# Refining a nanobody against a glycosyltransferase-like domain

The target is a Bacteroidota protein containing a glycosyltransferase subfamily 4-like N-terminal domain, and this sequence may be only one domain of it.

Target sequence: MNILITNIIIDNNSGTEMYVIELAIELKKRGHSVEVFTLNIGKSADLLRSHDINIVNRLKSLKKKPDIIHAHHNIVTALAANYFRNTPIVFFCT

The binder is a 122-residue nanobody, with both chains numbered sequentially rather than by an antibody scheme.

Starting nanobody: EVQLQASGGGFVQPGGSLRLSCAASGAISSTASGGWFRQAPGKEREFVSAIDRPGRETHYYADSVKGRFTISRDNSKNTVYLQMNSLRAEDTATYYCAWANYLGRGRYKIYWGQGTQVTVSS

Predicted complex (target, then binder):
């Protein structure tokens, strides 16, 4: 599947950021196409890139239309949802 | 219909402080998320700060403002604030607030303010 993961920032090793990074890597290992959309691309993005996972700060820079969005309830998710109006969203429980 | 009123901009010397406010009128969801974006002339709009919905008050900042700016909200007034300290010339921009209402079933409505000018100059 083509999976888009959203997180407001990817900057440091906070618990939420590490969860997103670990999920992205695991989904890629399972054979999915994974991309990450964030409003702030920081140092933690290097780990995603080292696993060949595309991370962007603009929706038009995504390489594939997602089949599903994995997200939290926040403004970055609202941006992605309005850009991909027919893509279902799975929300993280936190 | 929801309208956003952004205020608090102005002219300030480097090192100064400003406090921006973004008040939402109309029916805004108690689960709405807030944020601030800015745009300098000739540049794309960029993220500044965001705050999670009520009950999960996690605060987020762009690297360029971290440690200098503080986002907060007053849910009784449907208002998001941005306290900007240690202002620099590169903070000069029009600041736009946004609110995102969740409508259910994976759908959102995003409301944008008209912007307030911040100018940091000697």

The target's site includes a helix carrying Asn74, Ile75, Thr77, Ala78, Leu79 and Ala81, with His73 just before it and the strand residues Ile89 and Phe91 nearby. The nanobody's CDR3 starts out against this patch, while its framework meets target Ile8, Ile9, Asp11, Leu39, Asn40 and Arg58.

All structures and binding outcomes here are computed, and none has been tested experimentally. Each step makes several substitutions in the binder at once, starting from the best design so far.

## Step 1

Are Y108I and I110Y worth making? Probably not, as binding is predicted to fall.

Binder Tyr108 in CDR3 hydrogen-bonds to target His73 and lies against Thr77, Ala78, Ala81 and Phe91. Isoleucine cannot form that bond and reaches only Asn74 and Phe91. Tyr110 takes over much of the helix but gives up the target's Leu79. The pose shifts and framework Glu44 loses its salt bridge to target Arg58, so rearrangement may be part of the cost.

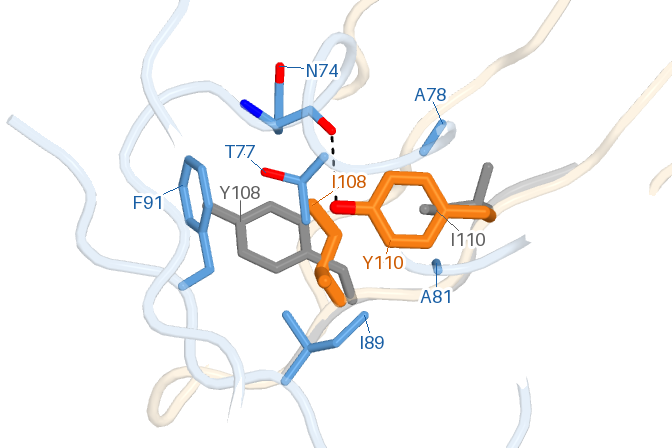
Y108I and I110Y near target Asn74, Ala78 and Phe91, with the old binder laid onto the new pose, old side chains gray, new ones orange and target residues blue. Only one of the repeated predictions is pictured each time, with dashes for its possible hydrogen bonds; the text counts only contacts that most of the models share.

## Step 2

True or false: with A98Y and Y108F, the binder binds less well than the best design so far. True, and the predicted loss is large.

No reliable pose emerges, so new contacts cannot be read. Phenylalanine lacks the hydroxyl that Tyr108 can offer target His73. Ala98, at the base of CDR3, only grazes target Ile75, and a tyrosine there may be too bulky.

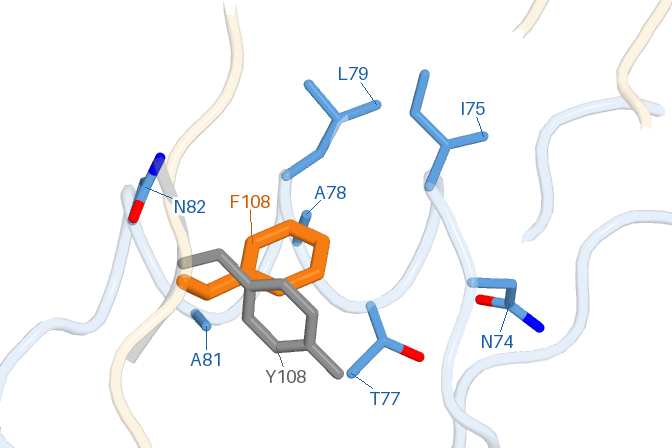
Y108F near target Asn74, Thr77 and Ala78, with the variant laid onto the earlier design's pose.

## Step 3

Is the effect of R53H and Y108E on affinity positive, negative or null? It is predicted to be negative.

Glu108 keeps a hydrogen bond to target His73 but loses Thr77 and Ala81, and a charge probably suits this largely nonpolar patch poorly. In CDR2, Arg53 only brushes target His73, and histidine makes no lasting contact.

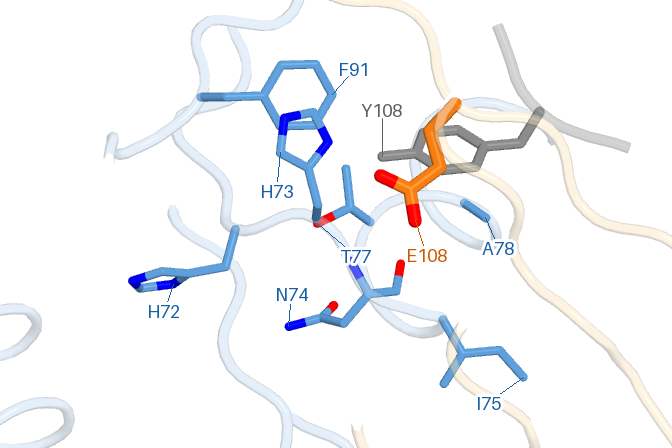
Y108E beside target His73, Ala78 and Phe91.

## Step 4

What is the binding outcome of G35L, G106W and I110F? A large reduction is predicted.

The variant has no dependable pose. Binder Gly35 in CDR1 lies close to target Ile75, Gly106 in CDR3 skims Ala81 and Ile89, and Ile110 rests on Ala78 and Leu79. Every replacement adds bulk, so crowding is plausible, though its source is unclear.

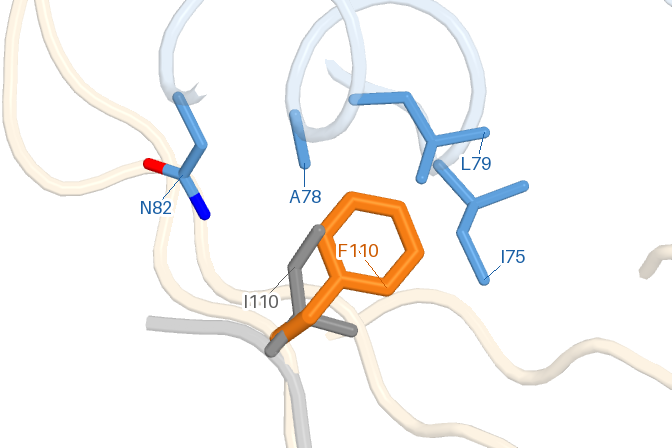
I110F near target Ala78, Leu79 and Asn82, with the variant laid onto the earlier design's pose.

## Step 5

After N101S and K109A, does the binder hold the target more or less tightly? More tightly, by prediction, and both substitutions are carried forward.

Neither original CDR3 residue has a steady target contact, and Ser101 and Ala109 merely graze Asn74 and Ala78. The gain may be indirect, with smaller side chains letting the loop settle differently. Binder Ser33 now hydrogen-bonds to target Asn74, Phe37 reaches Ile75, and Tyr60 replaces Tyr108 as the hydrogen-bond partner of His73.

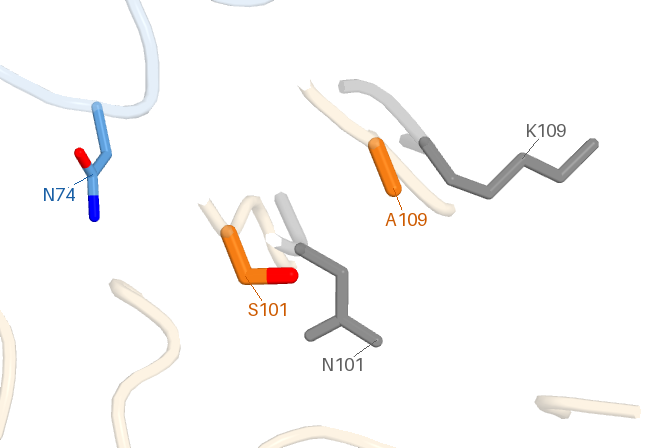
N101S and K109A near target Asn74.

## Step 6

Do G35V and D52F pay off? Probably not, since predicted binding drops sharply.

Val35 presses on target Ile75. In CDR2, Asp52 only brushes His73, whereas phenylalanine covers Ile8, His73 and Ile75. These look like good hydrophobic matches, but binder Phe37 loses Ile75, Tyr102 loses Phe91, and Asp63 loses a hydrogen bond to Asn40. The added bulk may displace existing contacts.

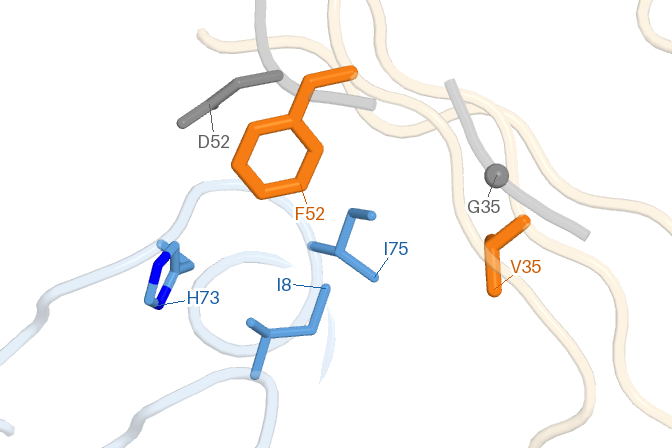
D52F and G35V beside target Ile8, His73 and Ile75.

## Step 7

True or false: G35N and G106Y leave the binder weaker than the best design so far. True, according to the prediction.

Asn35 and Tyr106 rest on target Ile75 and Ile89, which the glycines hardly reach. Meanwhile, binder Ser33 loses both Ile75 and its hydrogen bond to Asn74. Asparagine's polar amide is an awkward partner for isoleucine and may unsettle CDR1, though Tyr106 could also contribute.

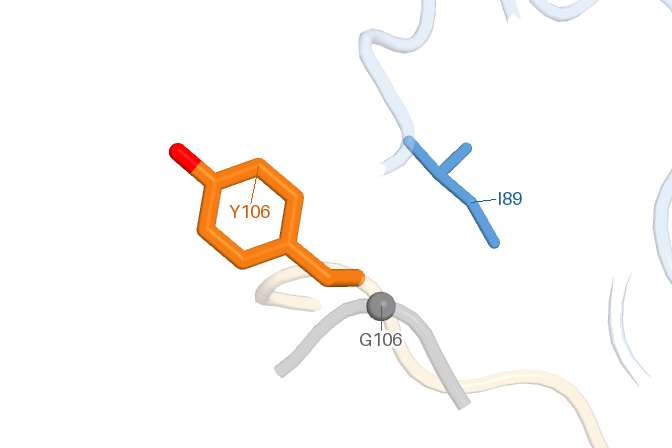
G106Y beside target Ile89.

## Step 8

Do S33E and S101A have a positive, negative or null effect on affinity? The expected effect is about null, and neither is kept.

In CDR1, Glu33 trades serine's hydrogen bond to target Asn74 for bonds to the backbone of Asn74 and Ile75. Ala101 grazes Asn74 as serine does. Losses elsewhere, including binder Phe47 against target Ile8, may offset whatever glutamate adds.

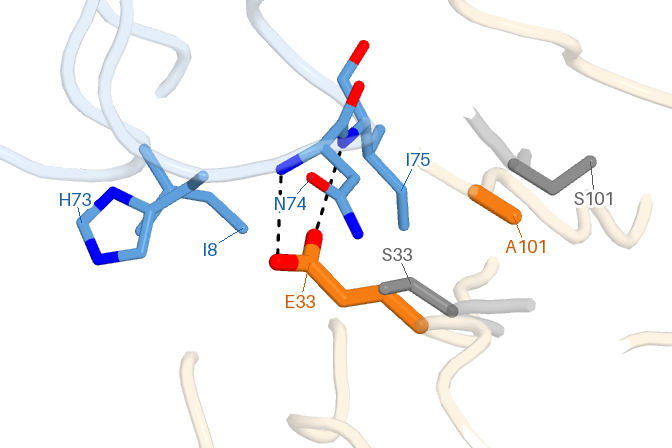
S33E and S101A near target His73, Asn74 and Ile75.

## Step 9

What happens to binding with A50P and Y102P? It is predicted to weaken greatly.

Pro50 in CDR2 gains firmer contact with target Ile8, but Pro102 in CDR3 gives up tyrosine's packing against Phe91. Binder Ser33 and Tyr60 also lose their hydrogen bonds to Asn74 and His73. Proline restricts the backbone and removes its amide hydrogen, so either substitution could distort its surroundings.

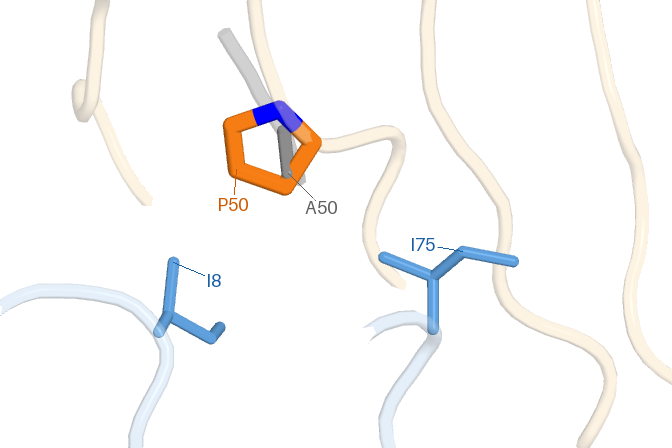
A50P beside target Ile8 and Ile75.

## Step 10

With G106A and Y108W, is the grip tighter or looser? Apparently neither: predicted binding is about the same, so the best design so far stands.

Trp108 covers much the same target surface as tyrosine, from Thr77 to Phe91, and hydrogen-bonds to Asn74. Ala106 only skims Ile89, as glycine does. The patch seems to accept a larger ring, though binder Tyr102 loses its hold on Phe91.

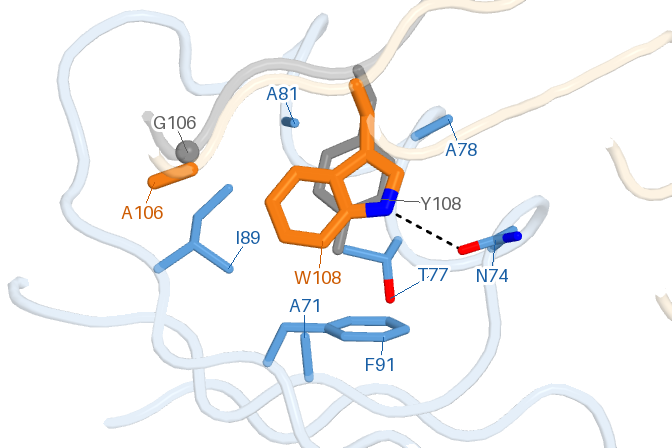
Y108W and G106A near target Asn74, Ala81, Ile89 and Phe91.

## Step 11

Is it worth introducing G106Q and I110H? Probably not, as a steep fall in binding is predicted.

Gln106 reaches target Val90 and hydrogen-bonds to the backbone of Phe91. His110 meets Ala78 and Asn82 in place of isoleucine's nonpolar contact with Leu79. Farther off, the framework loses the salt bridge from Glu44 to target Lys60 and hydrogen bonds to His73 and Asn40. The new CDR3 contacts may pull the framework out of position.

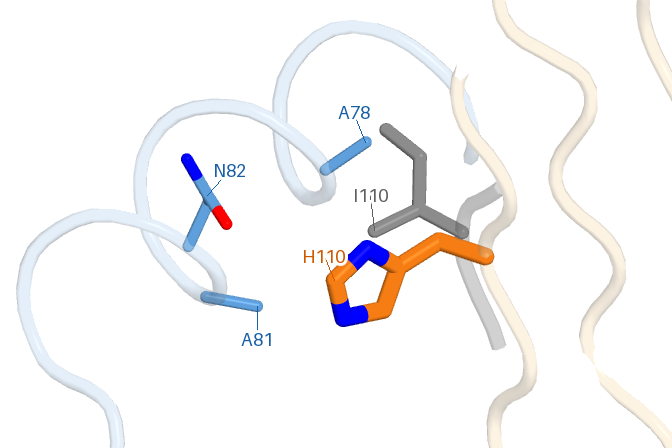
I110H near target Ala78, Ala81 and Asn82, with the old binder laid onto the new pose.

## Step 12

True or false: with D52W, G106I and Y108V, the binder falls behind the best design so far. True, it is modelled to bind less well.

Trp52 lies against target His73 and Asn74, while Ile106 makes only glancing contact. Val108 retains Asn74, Thr77 and Ala78 but loses Ala81, Ile89 and Phe91. Valine is suitably nonpolar, yet appears too short to span both helix and strand.

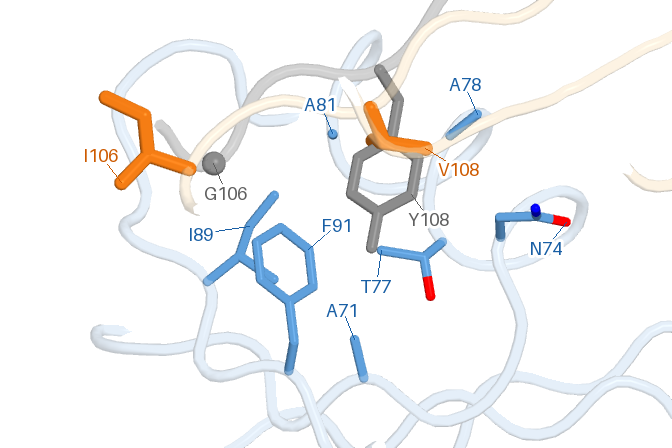
Y108V and G106I near target Thr77, Ala78, Ile89 and Phe91.

## Step 13

Is the effect of G34F, Y102M and Y108L positive, negative or null? Predicted affinity moves in the negative direction.

Phe34 in CDR1 hardly touches target Ile75, so its ring adds little to the interface. Met102 preserves contact with Phe91. Leu108 reaches Phe91 too, but misses Ala81 and Ile89, and this reduced coverage may contribute to the loss.

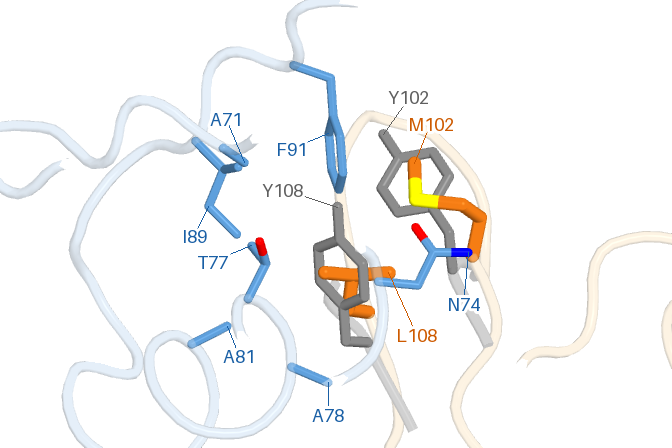
Y108L and Y102M near target Ala81, Ile89 and Phe91.

## Step 14

What binding outcome follows from A50F and G106L? The prediction is a large reduction.

Phe50 packs against target Ile8 and Ile75, which alanine only brushes, while Leu106 still just skims Ile89. As in the Pro50 variant, binder Ser33 loses Ile75 and its hydrogen bond to Asn74. This suggests that position 50 has little room to spare.

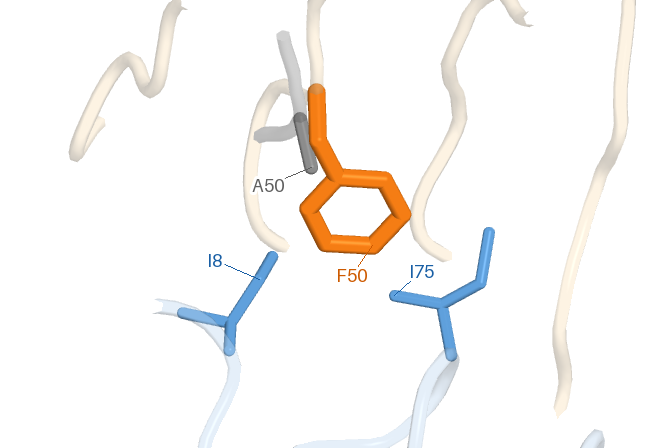
A50F beside target Ile8 and Ile75.

## Step 15

After G34P and Y108M, does the binder bind more or less strongly? More strongly in the model, and this becomes the best design so far.

Met108 keeps target Asn74, Thr77, Ala78, Ala81 and Phe91, giving up Ile89. Its flexible, unbranched chain may fit the patch well, and it retains Ala81, which isoleucine, valine and leucine all miss. Pro34 scarcely touches Ile75 but could stiffen CDR1. Binder Asp52 also gains contact with Ile8 and His73. The credit cannot be divided between the two substitutions.

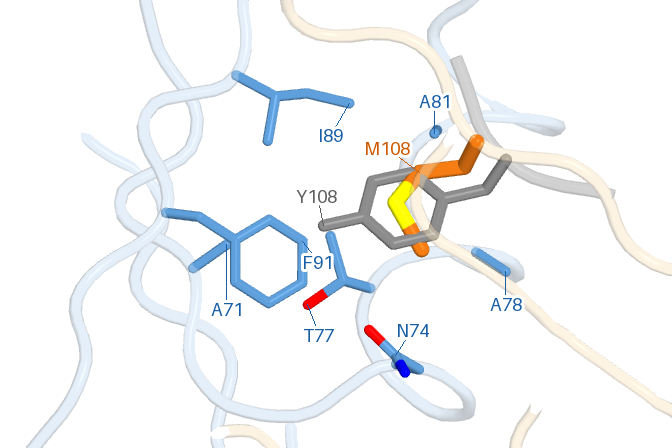
Y108M among target Asn74, Thr77, Ala78, Ala81 and Phe91.

## Step 16

Are S33Q, G35F and A98L worth adopting? Probably not, because predicted binding falls a long way.

No pose can be trusted. Glutamine replaces the serine that bonds to target Asn74, while the other substitutions enlarge small residues facing Ile75. Overfilling that space is a likely explanation, consistent with steps 2 and 4.

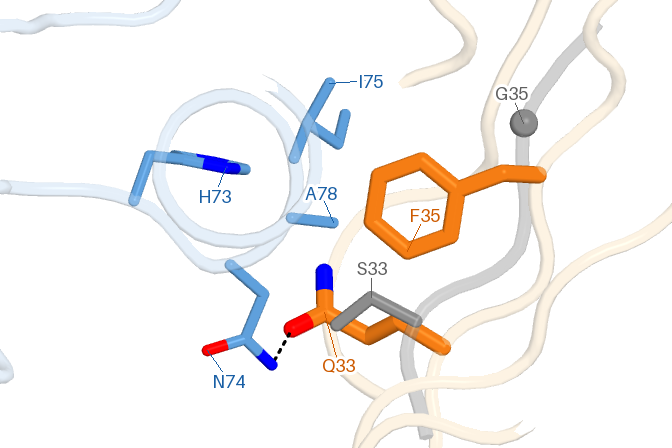
S33Q and G35F near target Asn74 and Ile75, with the variant laid onto the earlier design's pose.

## Step 17

True or false: with G35S, S101D and I110S, the binder binds less well than the best design so far. False, it is predicted to bind better, and all three are kept.

Ser35 packs against target Ile75, and may be small enough to do so without the disruption seen alongside larger residues. Asp101 only grazes Asn74, and Ser110 loosens the contact with Ala78. Binder Asp52 withdraws from Ile8 and Ile75, perhaps sparing its charge a nonpolar setting. The contacts explain this gain only partly.

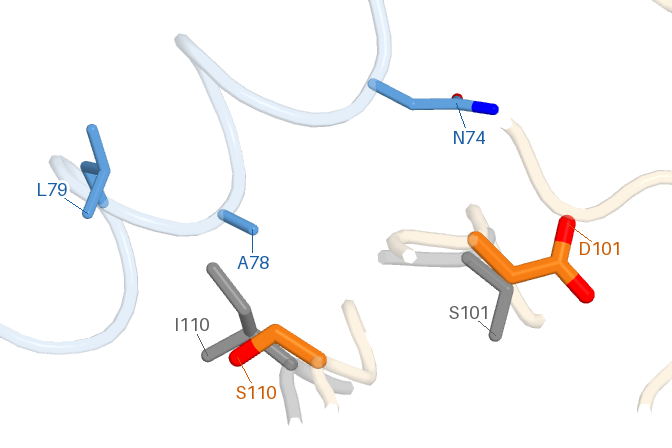
I110S and S101D near target Asn74, Ala78 and Leu79.

## Step 18

Is the effect of D52Y and M108Y on affinity positive, negative or null? Strongly negative, the prediction says.

Tyr52 touches target His73, as aspartate does. Tyr108 regains Ile89 but loses Ala81 and Phe91, and binder Ser35 comes away from Ile75. Earlier leading designs carry Tyr108, whereas every variant with an aromatic at 52 fares worse, so suspicion leans toward Tyr52.

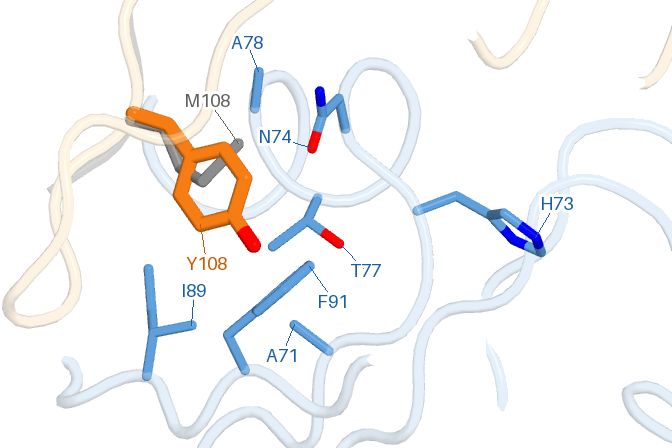
M108Y near target Asn74, Ala78, Ile89 and Phe91.

## What this target wants

The best design overall comes from step 17 and is predicted to bind far better than the start, with a confidently modelled interface. It carries G34P, G35S, N101D, Y108M, K109A and I110S.

Final nanobody: EVQLQASGGGFVQPGGSLRLSCAASGAISSTASPSWFRQAPGKEREFVSAIDRPGRETHYYADSVKGRFTISRDNSKNTVYLQMNSLRAEDTATYYCAWADYLGRGRMASYWGQGTQVTVSS

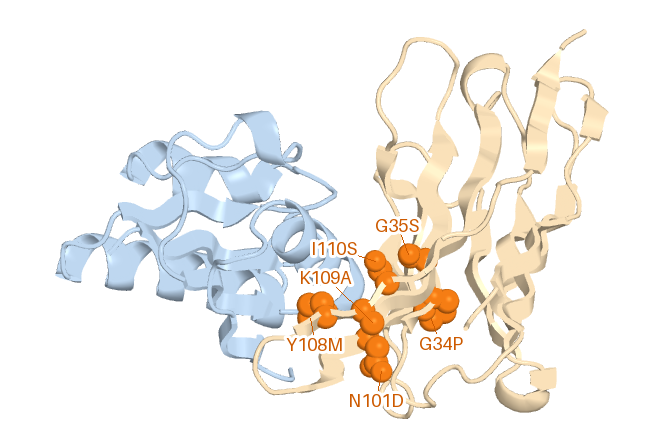
The whole final complex, with the target pale blue, the binder pale orange and side chains that differ from the start shown as orange spheres.

Since no substitution is tested alone, these preferences are inferences. The predictions favor a long, largely nonpolar residue at binder position 108, spanning the target's helix and Phe91. Methionine appears in the best design, and tyrosine and tryptophan also seem workable. Binder Tyr102 supports it at Phe91, while Ser33 and Ala100 hydrogen-bond to target Asn74.

The framework, never varied, carries the rest. Binder Phe37, Phe47, Tyr60 and Trp112 cover target Ile8, Ile9, Leu39, Ile75 and Leu79. Tyr60 and Asp63 hydrogen-bond to His73 and Asn40, Glu44 pairs with Arg58 and Lys60, and Lys66 pairs with Asp11.

Around target Ile75, the predictions favor small binder residues: serine at 35 and alanine at 50 and 98. They also favor glycine or alanine at 106 and compact side chains at 101, 109 and 110. They disfavor aromatics at 52 and 110, a branched aliphatic or glutamate at 108, and added bulk that wins a local contact while dislodging established ones.